# Nanobody variants against the DRBM domain of ribonuclease 3

The target was the double-stranded RNA-binding (DRBM) domain of ribonuclease 3 from Streptococcus agalactiae serotype V.

Target sequence: DYKTSLQELLQSHGDVKIDYQVTNESGPAHAKEFEVTVSVNQENLSQGIGRSKKAAEQDAAKNALATLQ

Starting nanobody (VHH): EVQLVESGGGVVQPGRSLRLSCAASGFTFSDYVMHWVRQAPGKGLEWIGNIDDDGDTDYNPSLKSLVTISRDDSTNTLYLQMNSLRAEDTAIYYCARADPFYYSRDPFGGLDYWGKGTLVTVSS

Predicted complex (target, then binder):
């Protein structure tokens, strides 16, 4: 679970607030794609996409982990 | 195993309302975008609408005033409320699950599991 892994990594560096926000929805109504931005202490860290909001959150966390490791 | 089982179909008179249910099992229902699709006799598939994992809905514009989709994640159940039914609403109604990782511009190509459908007949 990428969201859990990101939280564990970032908390090893002190108190952090991790937020996931839907920042775009695109495509036709029957096939929408969601873009989620993950931020840490109000600073944008990475973005992800998915066909559900939860899938986009996991993708954002995956991409954030790739950036930090 | 993923299963979707529709229920609540039957014969109704024009002008009446009907609520269909779709019982989901074999997956984490709350994580998925869910769809309703119908097929009238001798016709192609018609997309009715969807409800995402956050509860937000989108509808076929031609049906928007007649239908409401809801979900109850505690019971793994998807609902379709239909109002002011007309003879042209006679169809088999299917629930379907969206694949969260599949990208397709085909309106039905991203629906990986379907129920067997429930028949609604609107007749005097």
């Amino acid at each position: 679970d990428y969201k859990t892994s990101l939280q564990e990594l970032l908390q090893s560096h002190g108190d952090v607030k991790i937020d996931y926000q839907v920042t775009n929805e695109s495509g036709p109504a029957h096939a929408k794609e969601f873009e989620v931005t993950v931020s840490v202490n109000q600073e944008n860290l990475s973005q992800g996409i998915g066909r559900s909001k939860k899938a986009a959150e996991q993708d954002a966390a995956k991409n954030a982990l790739a950036t930090l490791q | 195993e993923v299963q979707l089982v529709e229920s609540g179909g039957g014969v109704v008179q024009p002008g009446r309302s009907l609520r269909l249910s779709c019982a989901a099992s074999g997956f984490t229902f709350s994580d998925y975008v869910m769809h309703w699709v119908r097929q009238a006799p001798g016709k192609g598939l018609e997309w009715i609408g969807n409800i995402d994992d956050d509860g937000d809905t989108d509808y076929n514009p031609s049906l928007k005033s007649l239908v409401t989709i809801s979900r109850d994640d505690s019971t793994n159940t998807l609902y379709l409320q239909m109002n002011s039914l007309r003879a042209e609403d006679t169809a088999i109604y299917y629930c379907a699950r969206a694949d969260p990782f599949y990208y397709s511009r085909d309106p039905f190509g991203g629906l990986d599991y379907w129920g067997k459908g429930t028949l609604v007949t609107v007749s005097s």

The site on the target comprised the G27–K32 loop, nearby strand residues, and R51 and S52 leading into a helix bearing K53 and K54. Numbering is sequential along each chain and follows no antibody scheme. All structures and effects on binding were computed, not measured.

## 1. D52W/S104Y

Binder D52, in CDR2, formed a salt bridge with target K53 and rested against target F34. S104, in CDR3, grazed target A31 and R51. The variant was predicted to behave as a compromised binder and was dropped. It could not be placed reliably. Losing the salt bridge may have hurt, as may either bulky ring.

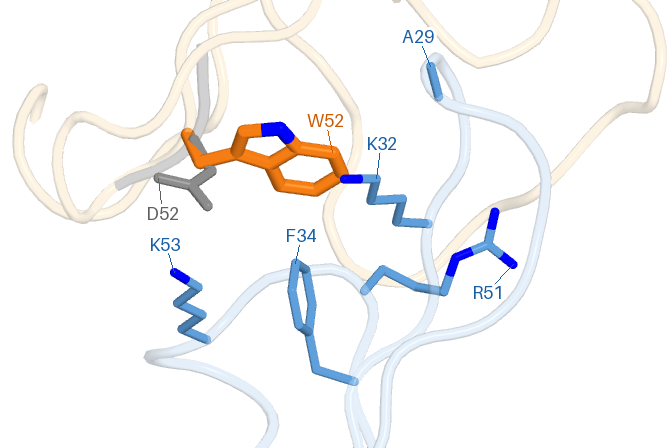
D52W, with the old side chain in gray, the new in orange, and target residues including F34 and K53 in blue. Only one of the repeated predictions is pictured each time, with dashes for its possible hydrogen bonds; the discussion ignores those that don't recur across predictions.

## 2. P100D

P100, in CDR3, shared a backbone-to-backbone hydrogen bond with target R51. For P100D, the predicted strength of binding persisted, and proline was retained. The aspartate hydrogen-bonded to target S52 and met target A55, while binder F101 lost its contact with that alanine. These changes may have offset each other.

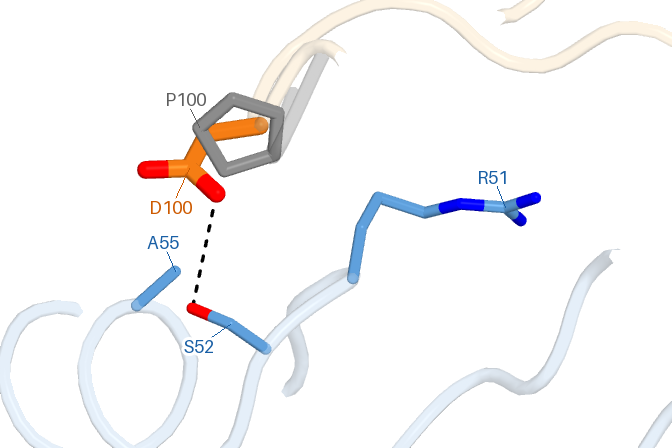
P100D beside target R51, S52 and A55.

## 3. P107S

P107, in CDR3, lay against target H30. With P107S, the complex was expected to form about as readily, and the starting sequence remained the working design. Serine only brushed the histidine, and binder F101 left target A55, suggesting that neither contact contributed much.

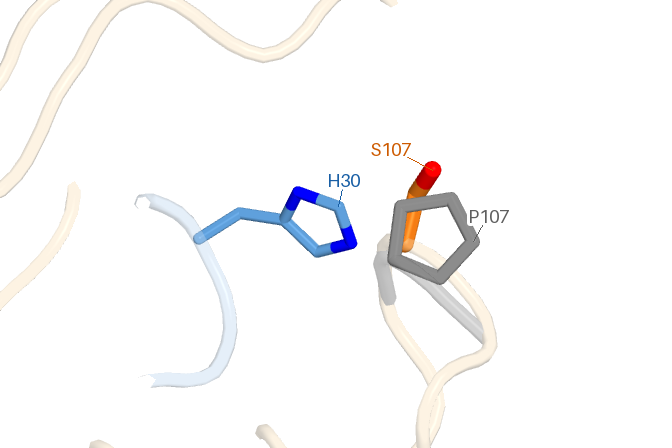
P107S beside target H30.

## 4. D52Y/D54Q

Both CDR2 aspartates formed salt bridges with target K53, and D52 also touched target F34. In the model, D52Y/D54Q behaved as a poorer binder and was set aside. No dependable pose emerged, but removing two negative charges from around the lysine was a plausible cause.

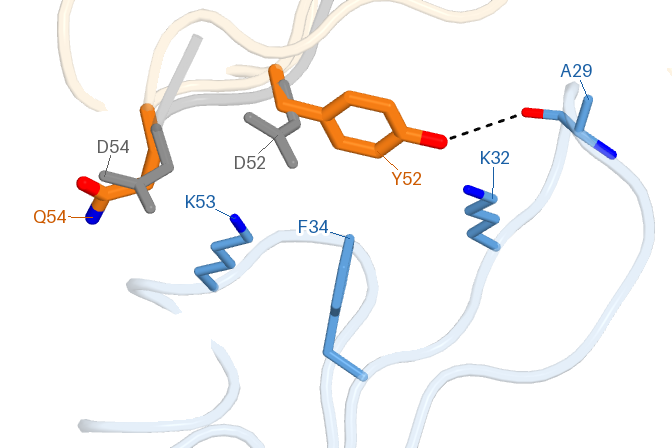
D52Y/D54Q with target A29, K32, F34 and K53.

## 5. D54L/D56Y

Like binder D54, its CDR2 neighbour D56 paired with the charge of target K53. For D54L/D56Y, the computed strength of binding shrank, and the working design stood. The binding geometry was uncertain. Reduced attraction to the lysine could again have been responsible, although the two mutations could not be separated.

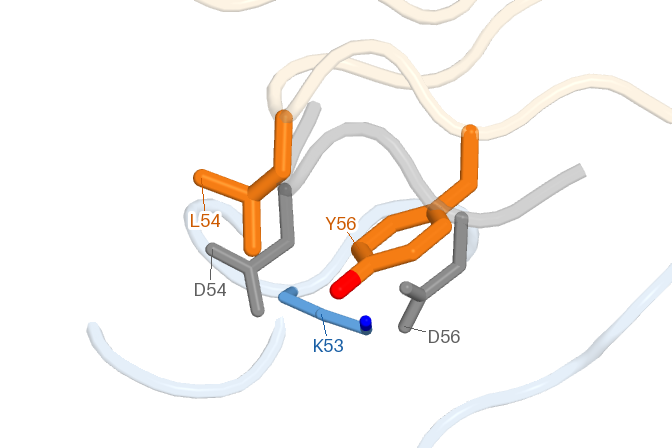
D54L/D56Y with target K53.

## 6. D54Y

Binder D54, which lay along target K53 and formed a salt bridge to it, was here mutated alone. With D54Y, the complex was predicted to form more readily, and this became the working design.

The tyrosine packed against target K53 and K54 and hydrogen-bonded to target E57, while binder D52 gained packing against target K53. An aromatic ring can cover a lysine's hydrocarbon stem while its hydroxyl reaches a carboxylate, which probably outweighed the lost charge. Position 54 therefore did not need to be acidic while binder D52 and D56 remained.

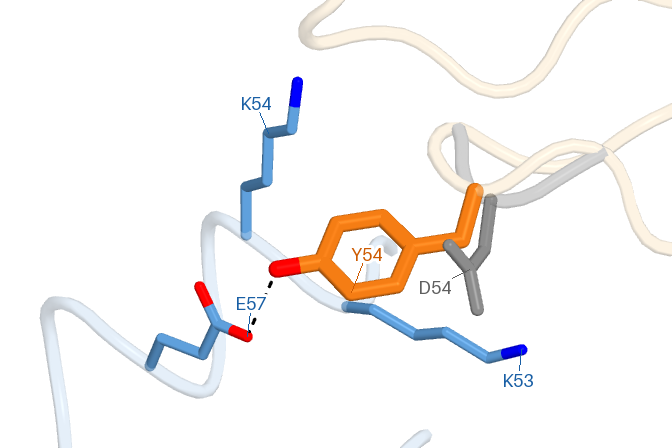
D54Y with target K53, K54 and E57.

## 7. D52Q/P100E

Binder D52 now held target K53 through both packing and a salt bridge, whereas binder P100 scarcely reached target R51. The variant was modelled as a severely compromised binder and was discarded. It had no trustworthy pose. Because an acid at position 100 had been tolerated earlier, neutralizing D52 was the likelier cause, though it was not tested alone.

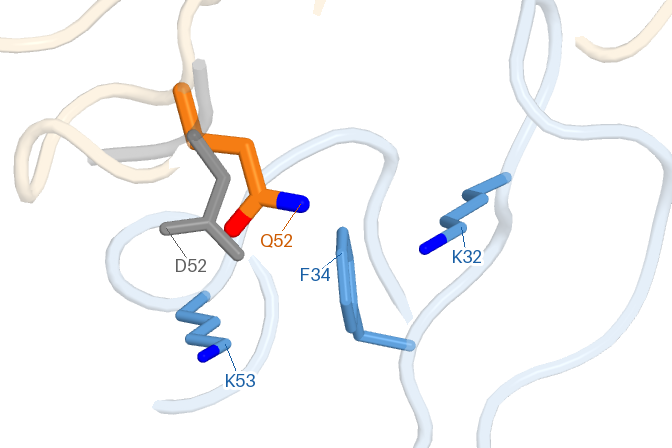
D52Q with target K32, F34 and K53.

## 8. D58Y/Y103D

D58, in CDR2, touched target A29 and formed a salt bridge with target K32. Y103, in CDR3, leaned on target R51. For D58Y/Y103D, the predicted strength of binding grew greatly, and both mutations joined D54Y in the working design.

The new Y58 hydrogen-bonded to target E25 and packed along target K32. Binder D103 kept only a glancing contact with target R51, and binder Y54 lost its packing against target K54. Tyrosine may suit position 58 because it can engage a neighbouring lysine and glutamate without repelling either, but its effect was not isolated.

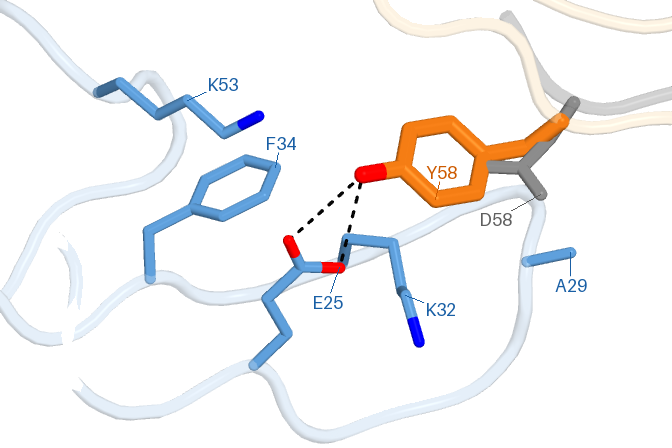
D58Y with target residues including E25, A29 and K32.

## 9. D53A/P100D

D53, in CDR2, nestled against the start of the target helix, hydrogen-bonding to target S52 and the backbone of target K53 and K54. Binder P100 skimmed target R51. With D53A/P100D, the complex was expected to form far less readily, and neither mutation was kept.

No reliable placement was found. P100D alone had been neutral in the starting design, which pointed to D53A. Aspartate can cap the exposed backbone NH groups at the beginning of a helix, and alanine cannot.

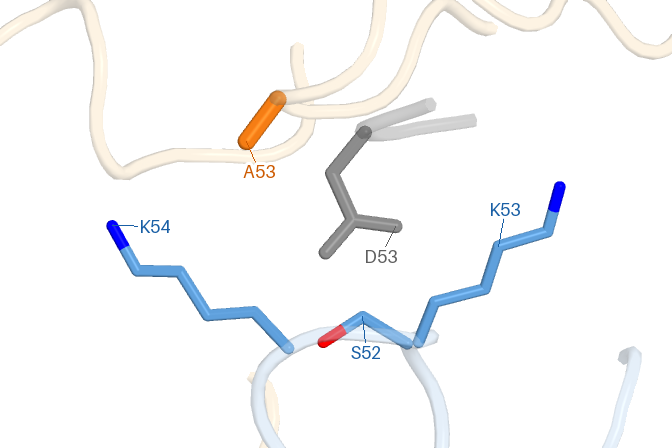
D53A with target S52, K53 and K54.

## 10. S30T/Y102F

S30, in CDR1, hydrogen-bonded through its backbone to target K54, and Y102, in CDR3, lightly touched target R51. The variant was predicted to behave like the working design and was not adopted. T30 and F102 reproduced both contacts, which apparently depended little on the added methyl or the missing hydroxyl.

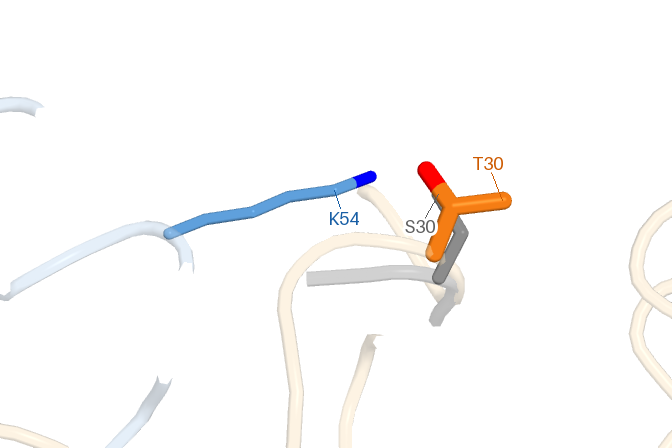
S30T beside target K54.

## 11. D103T/S104G

In CDR3, D103 and S104 both made marginal contact with target R51, and S104 also grazed target A31. For D103T/S104G, the computed strength of binding grew, and both mutations were carried forward.

T103 and G104 each hydrogen-bonded to target R51 through the backbone. The pair may have let the loop settle with its carbonyls facing the arginine, although neither mutation could be credited alone.

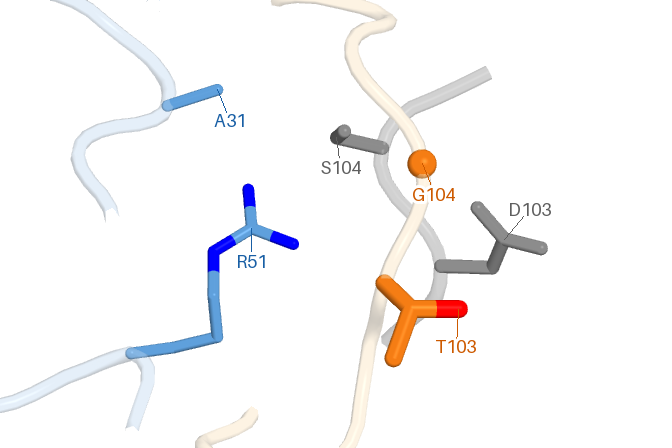
D103T/S104G with target A31 and R51.

## 12. Y54V/P100Y

Binder Y54 by now packed against target V22, K53 and E57 and hydrogen-bonded to that glutamate. Binder P100 hardly touched target R51. With Y54V/P100Y, the complex was predicted to form much less readily, and the working design was unchanged.

Valine contacted target K53 and K54 but no longer reached V22 or E57, and binder D53 lost its packing against target K53. New contacts from binder Y100, Y58 and R105 to target A55, F34 and A31, respectively, did not compensate. The loss of tyrosine's reach and hydroxyl at position 54 was a likely cause, though bulk at position 100 may have contributed.

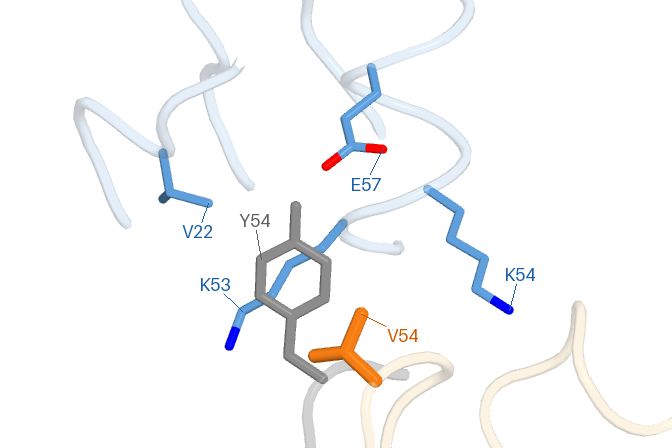
Y54V with target V22, K53, K54 and E57.

## 13. G104E/P107S

The backbone of binder G104 hydrogen-bonded to target R51, and binder P107 rested on target H30. In the model, the variant behaved as a binder equivalent to the working design, which was retained.

E104 preserved the backbone bond, S107 only grazed the histidine, and binder D53 lost its hydrogen bond to target S52. Glycine thus seemed unnecessary at position 104, consistent with a contact made by the main chain.

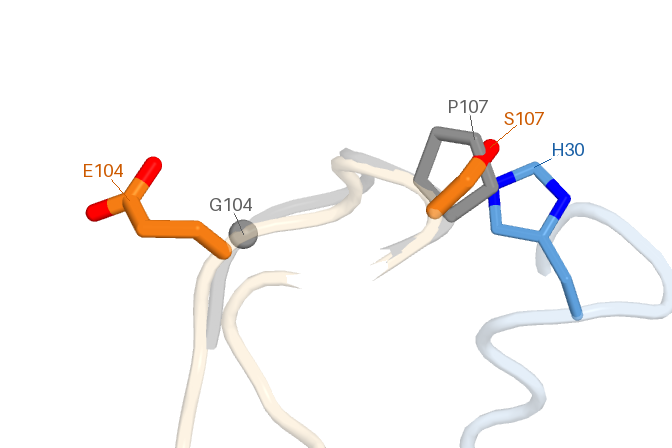
G104E/P107S with target H30.

## 14. Y58E/R105Y

Binder Y58 hydrogen-bonded to target E25 and lay against target A29 and K32. R105, in CDR3, touched target P28 and made a backbone hydrogen bond to target H30. For Y58E/R105Y, the predicted strength of binding shrank, and the variant was dropped.

Y105 kept both of the arginine's contacts. E58 kept the packing and gained a salt bridge with target K32, but put negative charge beside target E25. Binder Y54 also lost contact with target V22. Repulsion between the glutamates was a plausible cause, in keeping with the gain when D58 was replaced in variant 8.

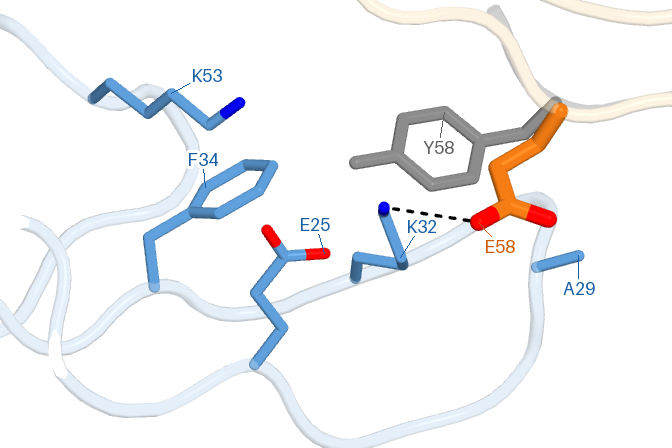
Y58E with target residues including E25, A29 and K32.

## 15. D56Q/G104T

Binder D56 formed a salt bridge with target K53, and binder G104 bonded through its backbone to target R51. With D56Q/G104T, the complex was expected to form far less readily, and neither mutation was kept.

Q56 and T104 scarcely reached those partners. Binder Y54 traded target V22 for target K54, and binder Y58 left target A29. The lost salt bridge probably mattered. Branched threonine may also have distorted CDR3 where glutamate had not.

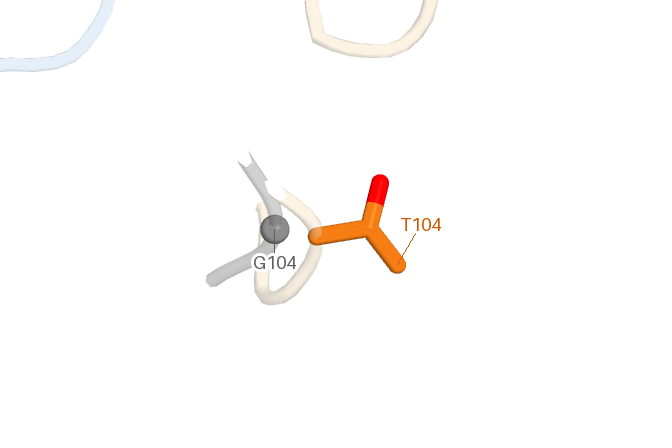
G104T, with no target residue close enough to be drawn.

## 16. V33Y/G104A

V33, in CDR1, sat against target S52, while binder G104 supplied its backbone bond to target R51. The variant was predicted to behave as a much poorer binder and was set aside. Its pose was too uncertain to explain the result. Since position 104 had accepted the larger glutamate, crowding by tyrosine at position 33 seemed the likelier cause.

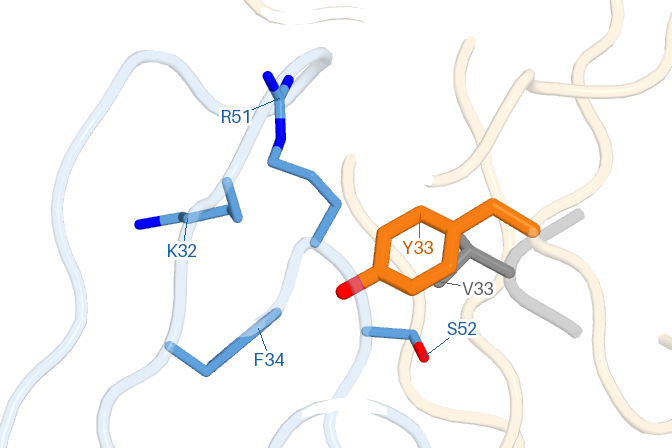
V33Y with target K32, F34, R51 and S52.

## The final design and what the target wants

The best design was variant 11, carrying D54Y/D58Y/Y103T/S104G relative to the start. It was predicted to bind far better than the starting nanobody, with a confidently modelled interface.

Final sequence: EVQLVESGGGVVQPGRSLRLSCAASGFTFSDYVMHWVRQAPGKGLEWIGNIDDYGDTYYNPSLKSLVTISRDDSTNTLYLQMNSLRAEDTAIYYCARADPFYTGRDPFGGLDYWGKGTLVTVSS

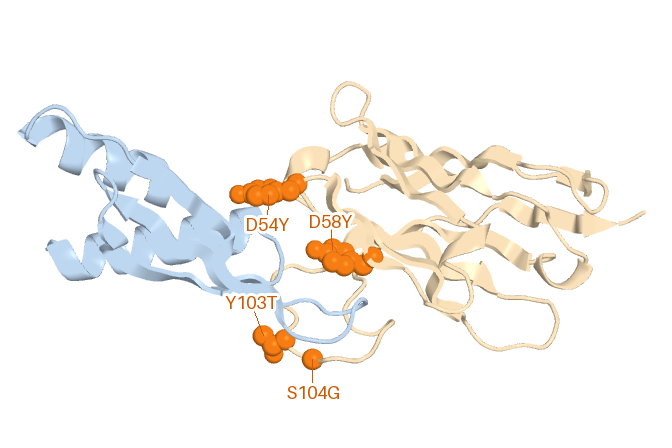
The final complex, with the target in pale blue, the binder in pale orange and side chains differing from the start as orange spheres.

The predictions favored an interface carried by CDR2: aspartates at binder positions 52 and 56 to pair with target K53, and another at 53 to cap the target helix. They favored tyrosines at binder positions 54 and 58, where the rings lay against lysines and the hydroxyls could reach target E57 and E25. In CDR3, they favored a loop that offered its backbone to target R51, as it did with T103 and G104, while positions 102 and 107 tolerated the changes tried.

Variants that removed binder D52, D53 or D56, put a large ring at position 33, shortened Y54 or placed an acid near target E25 were disfavored, although each of these lessons came from paired mutations. Despite the site's many basic residues, the predictions favored negative charge only at particular positions, and tyrosine where a target lysine had a glutamate nearby.